# Side-chain replacements in a minibinder for a Nocardia stercoris kinase

The target is a serine/threonine protein kinase from Nocardia stercoris, possibly a single domain of it.

Target sequence: MAAAGPAEASTAWGAASVCGSGYWPLDQHSLGISTVYLAYNGSTDCVVNWLDTAHEGQRTFLGADVETAALRQDDYDFYYHYAGPVRLNAPGQCIYWGGMVGTDANHLSGNWQSGASHCN

Starting minibinder sequence: MTLEEKVELAKRFLRALEEMPPEERLEAAREYAEILNEVSKSGGSAEFYILLREMWRKVREYIAEAAAAQ

The two are predicted to dock like this:
Amino acid sequence: MAAAGPAEASTAWGAASVCGSGYWPLDQHSLGISTVYLAYNGSTDCVVNWLDTAHEGQRTFLGADVETAALRQDDYDFYYHYAGPVRLNAPGQCIYWGGMVGTDANHLSGNWQSGASHCN
Amino acid sequence: MTLEEKVELAKRFLRALEEMPPEERLEAAREYAEILNEVSKSGGSAEFYILLREMWRKVREYIAEAAAAQ
Repeated sequence: MAAAGPAEASTAWGAASVCGSGYWPLDQHSLGISTVYLAYNGSTDCVVNWLDTAHEGQRTFLGADVETAALRQDDYDFYYHYAGPVRLNAPGQCIYWGGMVGTDANHLSGNWQSGASHCN
Repeated sequence: MTLEEKVELAKRFLRALEEMPPEERLEAAREYAEILNEVSKSGGSAEFYILLREMWRKVREYIAEAAAAQ
């Protein structure tokens, strides 16, 4: 069996590091040219949307978001590496996390948001 | 559609709130607040998808408020 590519495995922990001390990777979802990473520290959820190796360093439209039933945090702009971190402290609530990626402002190549998840 | 056109859309939503019955204004205001928050974060046509996510938050808030009103 092949392990996850070095960049992907490294990027999951890179995303957790960007989120802050004590975060670990919890989940991820590919958008094709980027991957949305969900990290968690035991109380706070954090989302980072990171470009794949082929596109990292190119100015790209990227967004990361995290919502509960009551709150939303997001970070959308043209970035060279990743969007985020965005964080919500939502004990006992479900979150909805996701992101977007596009080669320019008019063409999204990836767009995804989770269903209700991590309802702890 | 330009970034400025999206701002004008936000203004139209504000106008719509003022023109609707007061009892409907609370629900609509939460929707408009979600959309405005989205607009203020960045510009571009991808805001289209941000509006879509505002609709999701609206639905969540709607459900929560309906449950509380019982």

All structures and binding outcomes here were predicted by computation, not measured.

Step 1. R53G+R60M was predicted to weaken binding relative to the starting design, which remained the parent. On binder helix 3, Arg53 had formed a salt bridge with target Asp65, hydrogen-bonded to Tyr76 and rested against Gln113, though it lay near the like-charged Arg72. Binder Arg60 had leaned on target Ala69 and Tyr96. The variant could not be placed reliably, perhaps because both arginines were lost together.

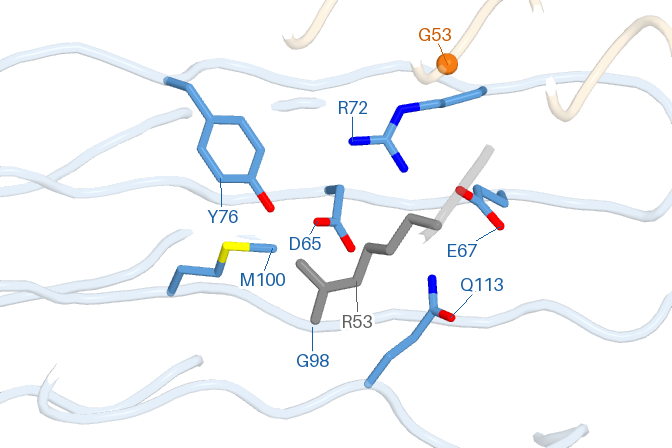
R53G is overlaid on the parent's pose near target Asp65, Arg72 and Tyr76, with the old side chain gray, the new residue orange and target residues blue. The close-ups each come from a single predicted structure, whose polar contacts are dashed; the discussion ignores those that don't recur across predictions.

Step 2. With K41E+R53N, predicted affinity rose sharply, and the variant became the parent. Binder position 41, on helix 2, made no lasting contact before or after. Asn53 gave up the Asp65 salt bridge and only grazed target Asp65, Glu67, Arg72 and Gln113. The binder shifted, and its Arg57 gained packing and a salt bridge with target Glu67. Removing a positive charge beside Arg72 may have allowed this better seating, although neither replacement was tested alone.

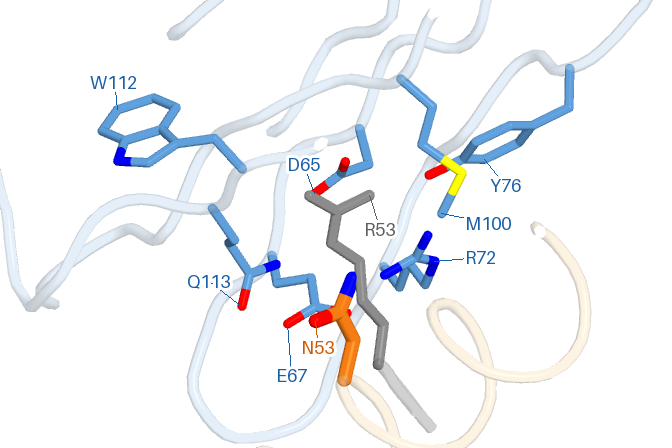
R53N is shown with target Asp65, Glu67, Arg72 and Gln113.

Step 3. L3I+I50T was predicted to impair binding severely and was dropped. Leu3, on binder helix 1, had lain against target Asn106, and Ile50, on helix 3, against target Tyr76. No dependable pose emerged. Threonine offers an aromatic ring less nonpolar surface than isoleucine does, but the altered branching at position 3 could also have mattered.

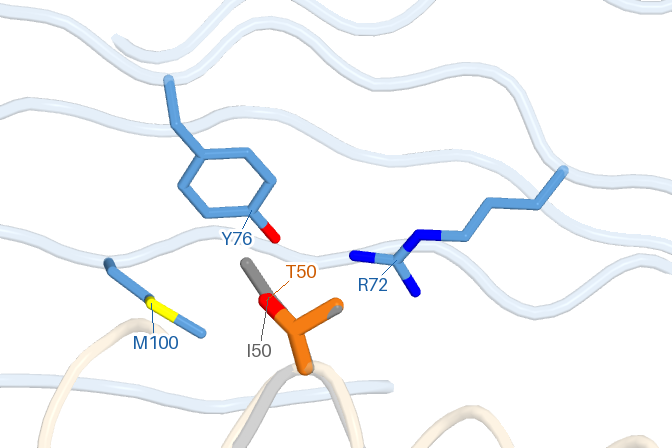
I50T is overlaid on the parent's pose near target Arg72, Tyr76 and Met100.

Step 4. Predicted affinity decreased with R57T+E61R, so the parent stayed. Binder Arg57 had packed against target Glu67 and Arg72, pairing its charge with the former. Thr57 retained only a hydrogen bond to Glu67, while binder position 61 brushed target Ala69 as either residue. A short, neutral side chain probably could not make up for the salt bridge and packing, even though it removed a like charge near Arg72.

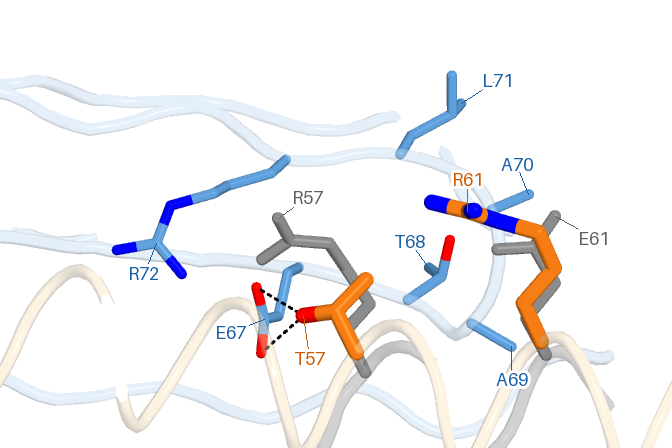
R57T and E61R are shown with target Glu67, Ala69 and Arg72.

Step 5. Y49T+R57F caused a large fall in predicted affinity and was not kept. Tyr49, on binder helix 3, had covered target Met100, Leu108 and Asn111. Threonine is much smaller, and phenylalanine at 57 cannot pair with the charge of target Glu67. Either loss might explain why the variant found no convincing position.

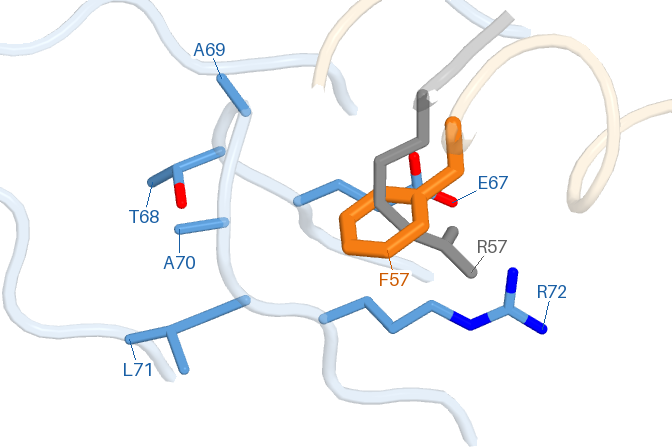
R57F is shown with target Glu67, Ala69 and Arg72.

Step 6. S45N+R60K was predicted to weaken binding greatly, leaving the parent in place. Ser45, in the binder loop before helix 3, had touched target Asn106. Binder Arg60 had formed a salt bridge with target Glu67 and packed against Ala69 and Tyr96. The variant's placement was uncertain. Lysine keeps the charge but lacks arginine's flat, multiply hydrogen-bonding tip, and asparagine may have crowded the loop.

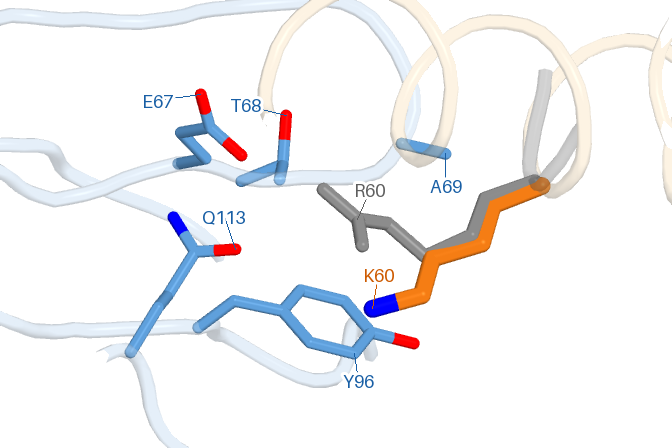
R60K is overlaid on the parent's pose near target Glu67, Ala69 and Tyr96.

Step 7. Under Y49H+N53R, the modelled interface deteriorated badly, and the pair was discarded. Histidine offered a smaller, more polar ring to target Met100 and Leu108, while arginine restored the positive charge that had earlier sat near target Arg72. Both are plausible liabilities, but there was no reliable pose to check them against.

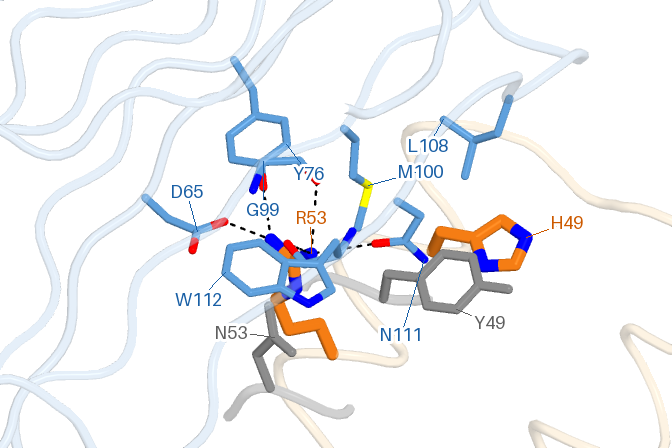
N53R and Y49H are shown with target Asp65, Met100, Leu108 and Asn111.

Step 8. R57L+E61S lowered predicted affinity steeply and was set aside. The binder had no well-defined placement. Its Glu61 had made only a glancing contact with target Ala69, so the likelier cause was leucine's inability to maintain Arg57's salt bridge with target Glu67.

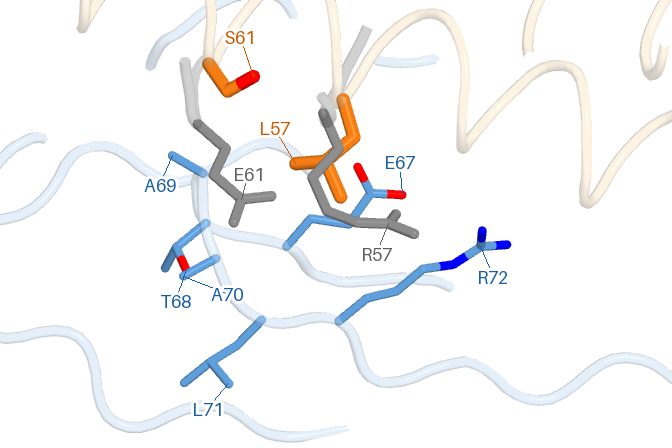
R57L and E61S are shown with target Glu67, Ala69 and Arg72.

Step 9. N37Q+Y49F was predicted to strengthen binding and gave the new parent. Position 37, on binder helix 2, had no consistent target contact in either form. Phe49 met the same target residues as tyrosine had: Met100, Leu108 and Asn111. A ring without a hydroxyl may suit this largely nonpolar patch better, but the unchanged contacts do not settle which replacement helped.

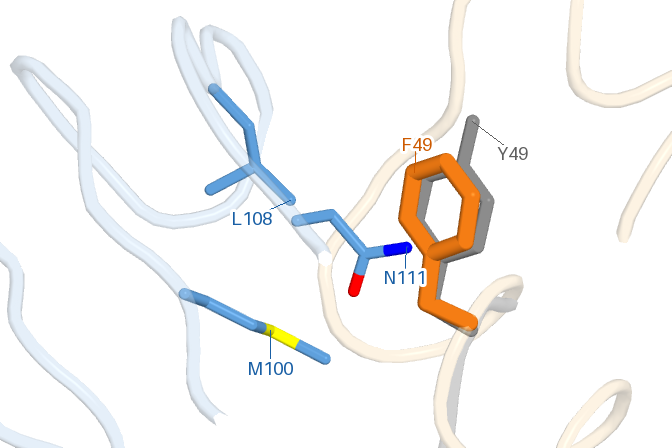
Y49F is shown with target Met100, Leu108 and Asn111.

Step 10. For I50L+R60W, predicted affinity fell substantially, and the parent was retained. Binder Leu50 kept target Tyr76 and added Met100. Trp60 packed against target Tyr96 and Gly115 but lost arginine's salt bridge with Glu67. Binder Arg57 also left target Ala69, gaining contact with Tyr96 and a hydrogen bond to Gln113. The added contacts apparently did not compensate for the lost charge pair and the rearrangement.

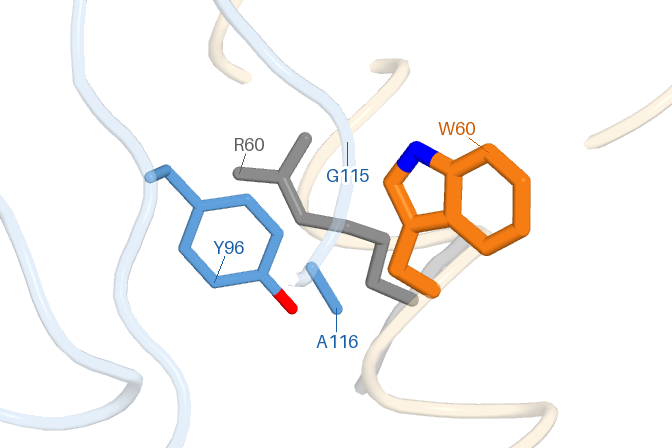
R60W is shown with target Tyr96, Gly115 and Ala116, the parent overlaid on the variant's pose.

Step 11. L3V+F49E was predicted to impair binding markedly and went no further. No trustworthy pose was obtained. Glutamate replaced the ring lying on target Met100 and Leu108 with a charge, which is usually costly to bury against nonpolar groups. The shorter valine may also have fallen short of target Asn106.

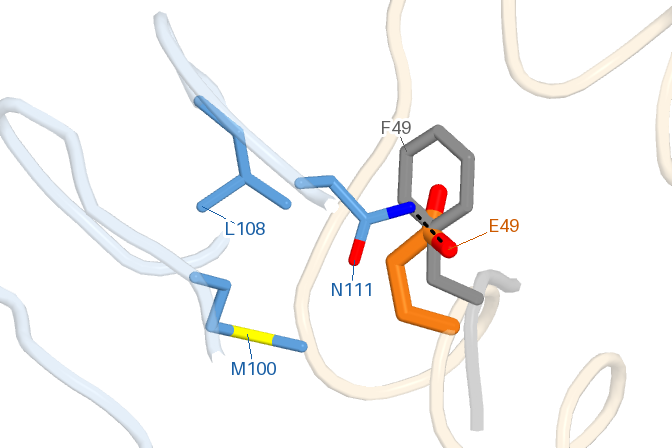
F49E is shown with target Met100, Leu108 and Asn111.

Step 12. F49Y+R57Q brought a large decrease in predicted affinity and was not adopted. Binder Arg57 had been lying along target Glu67, Ala69 and Ala70, and the variant lacked a settled pose. Tyrosine at 49 had supported binding in earlier models, so suspicion fell mainly on glutamine, which can hydrogen-bond but cannot form the Glu67 salt bridge.

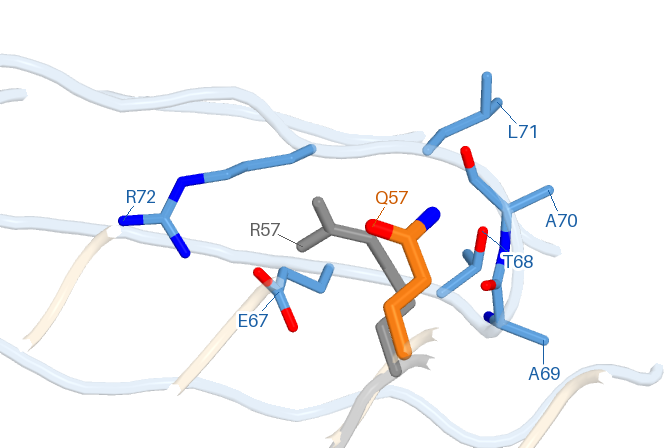
R57Q is overlaid on the parent's pose near target Glu67, Ala69 and Ala70.

Step 13. With E61Q+A66G, the modelled interface improved, and this design became the parent. Binder Glu61 had skimmed target Ala69 and Ala70, whereas Gln61 skimmed only Ala69. Position 66, further along helix 3, had no persistent contact either way. Removing a negative charge from this edge may have helped, but the contacts do not explain the gain.

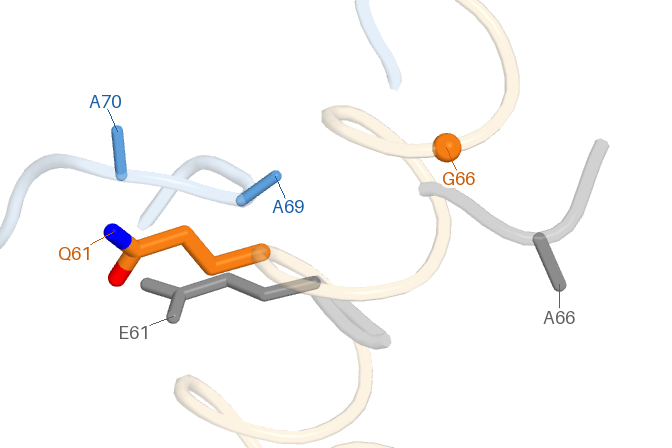
E61Q and A66G are shown with target Ala69 and Ala70.

Step 14. A46I+I50Y was predicted to weaken binding drastically, and the parent stood. Binder Ala46 had nestled against target Phe61, Met100 and Ala105, with a backbone-to-backbone hydrogen bond to Ala105. So close an approach probably left little room for isoleucine, and tyrosine added bulk at 50, facing target Tyr76. With no credible pose, crowding remained an inference.

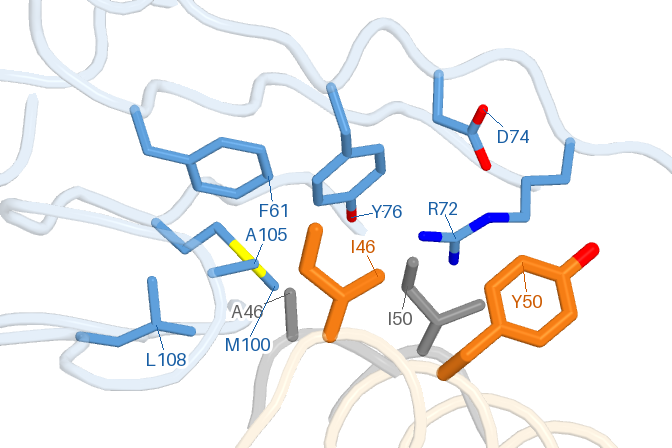
A46I and I50Y are shown with target Phe61, Tyr76, Met100 and Ala105.

Step 15. Predicted affinity fell heavily with I50R+R57Y, which was rejected. Binder Arg50 still touched target Tyr76 and gained a salt bridge with Asp74. Tyr57 packed against target Glu67, Ala70, Leu71 and Arg72 and hydrogen-bonded to the Ala70 backbone, but the Glu67 salt bridge was gone. The new interactions seemingly could not replace that pairing and isoleucine's nonpolar fit.

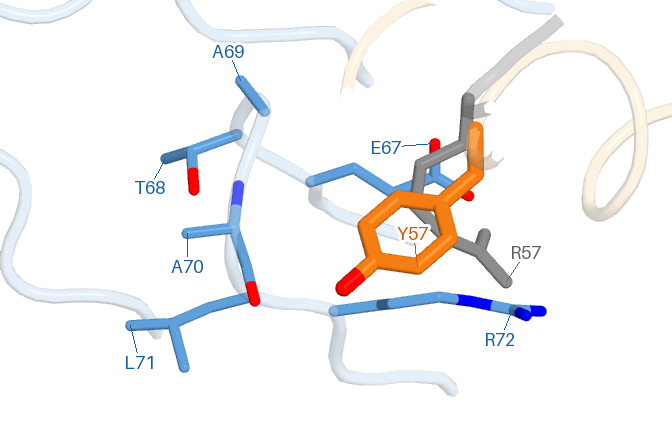
R57Y is shown with target Glu67, Ala70, Leu71 and Arg72.

Step 16. L3R+N53V made the modelled interface deteriorate considerably and was not carried forward. Binder Asn53 had by now formed a hydrogen bond to target Arg72, which Val53 exchanged for packing on Gln113. Binder Arg3 stayed against target Asn106 and hydrogen-bonded to its backbone. Elsewhere, binder Gly44 gained a backbone hydrogen bond with target Leu108 and Ile50 reached Met100, but Ser45 lost Asn106 and Phe49 traded Leu108 for Trp112. Both the missing Arg72 bond and this reshuffling may have contributed.

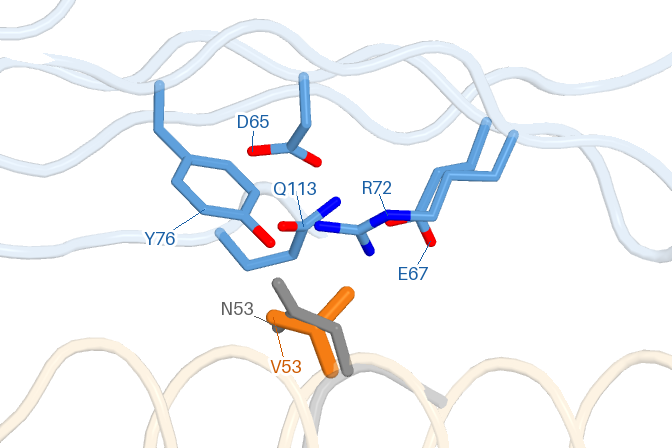
N53V is shown with target Asp65, Arg72 and Gln113.

Step 17. N53T+Q61E decreased predicted affinity, so the parent was kept. Binder Thr53 preserved the hydrogen bond to target Arg72 and added contact with Gln113, but binder Ser45 lost target Asn106. Glu61 again lightly touched target Ala69 and Ala70. The result agreed with step 13 in suggesting a preference for glutamine at 61, without isolating it.

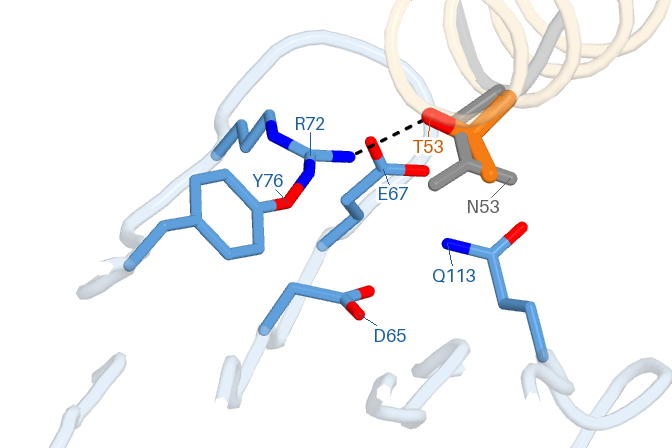
N53T is shown with target Asp65, Arg72 and Gln113.

Step 18. L3Y+N53H left predicted affinity essentially unchanged, and the parent was not replaced. Binder Tyr3 made only slight contact with target Asn106, while His53 kept the Arg72 hydrogen bond and packed against target Gln113. Both residues may have been tolerated, or a gain at one may have offset a loss at the other.

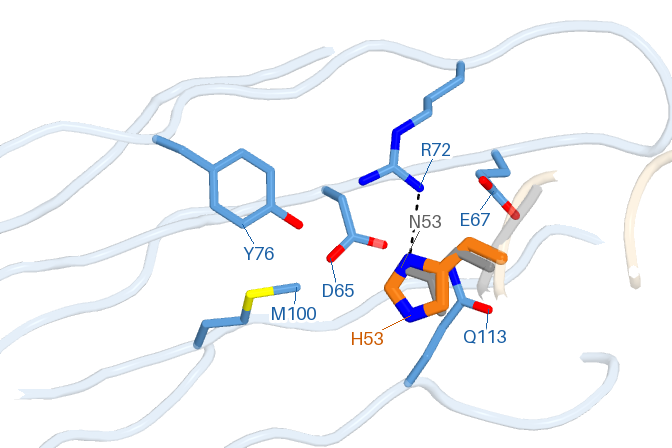
N53H is shown with target Arg72, Tyr76 and Gln113.

The best design came from step 13 and carried N37Q+K41E+Y49F+R53N+E61Q+A66G. Its interface was confidently modelled, and its predicted affinity was far above that of the starting design.

Final sequence: MTLEEKVELAKRFLRALEEMPPEERLEAAREYAEILQEVSESGGSAEFFILLNEMWRKVRQYIAEGAAAQ

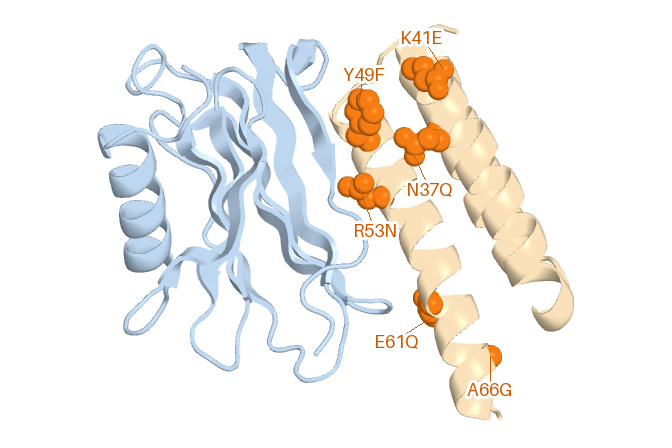
The final complex shows the target in pale blue, the binder in pale orange and the side chains changed from the start as orange spheres.

Because replacements always came in pairs, the preferences at individual positions are inferences. The predictions favor an interface carried by binder helix 3. Near its start, they favor a small Ala46 against target Phe61, Met100 and Ala105, a nonpolar aromatic Phe49 over Met100, Leu108 and Asn111, and Ile50 against Tyr76. Binder Leu3 and Ser45 support this end by touching target Asn106. In the middle, position 53 appears to need a neutral polar side chain, such as asparagine or histidine, that can hydrogen-bond to target Arg72. Further along, binder Arg57 and Arg60 both pair with target Glu67 and pack against Ala69, with Arg60 also resting on Tyr96. Glutamine is tentatively preferred at binder position 61.

The predictions argue against added bulk at binder position 46, small or charged residues at 49, departures from isoleucine at 50 and arginine at 53. Every variant that replaced Arg57 or Arg60 was predicted to bind less well, even when it gained other contacts.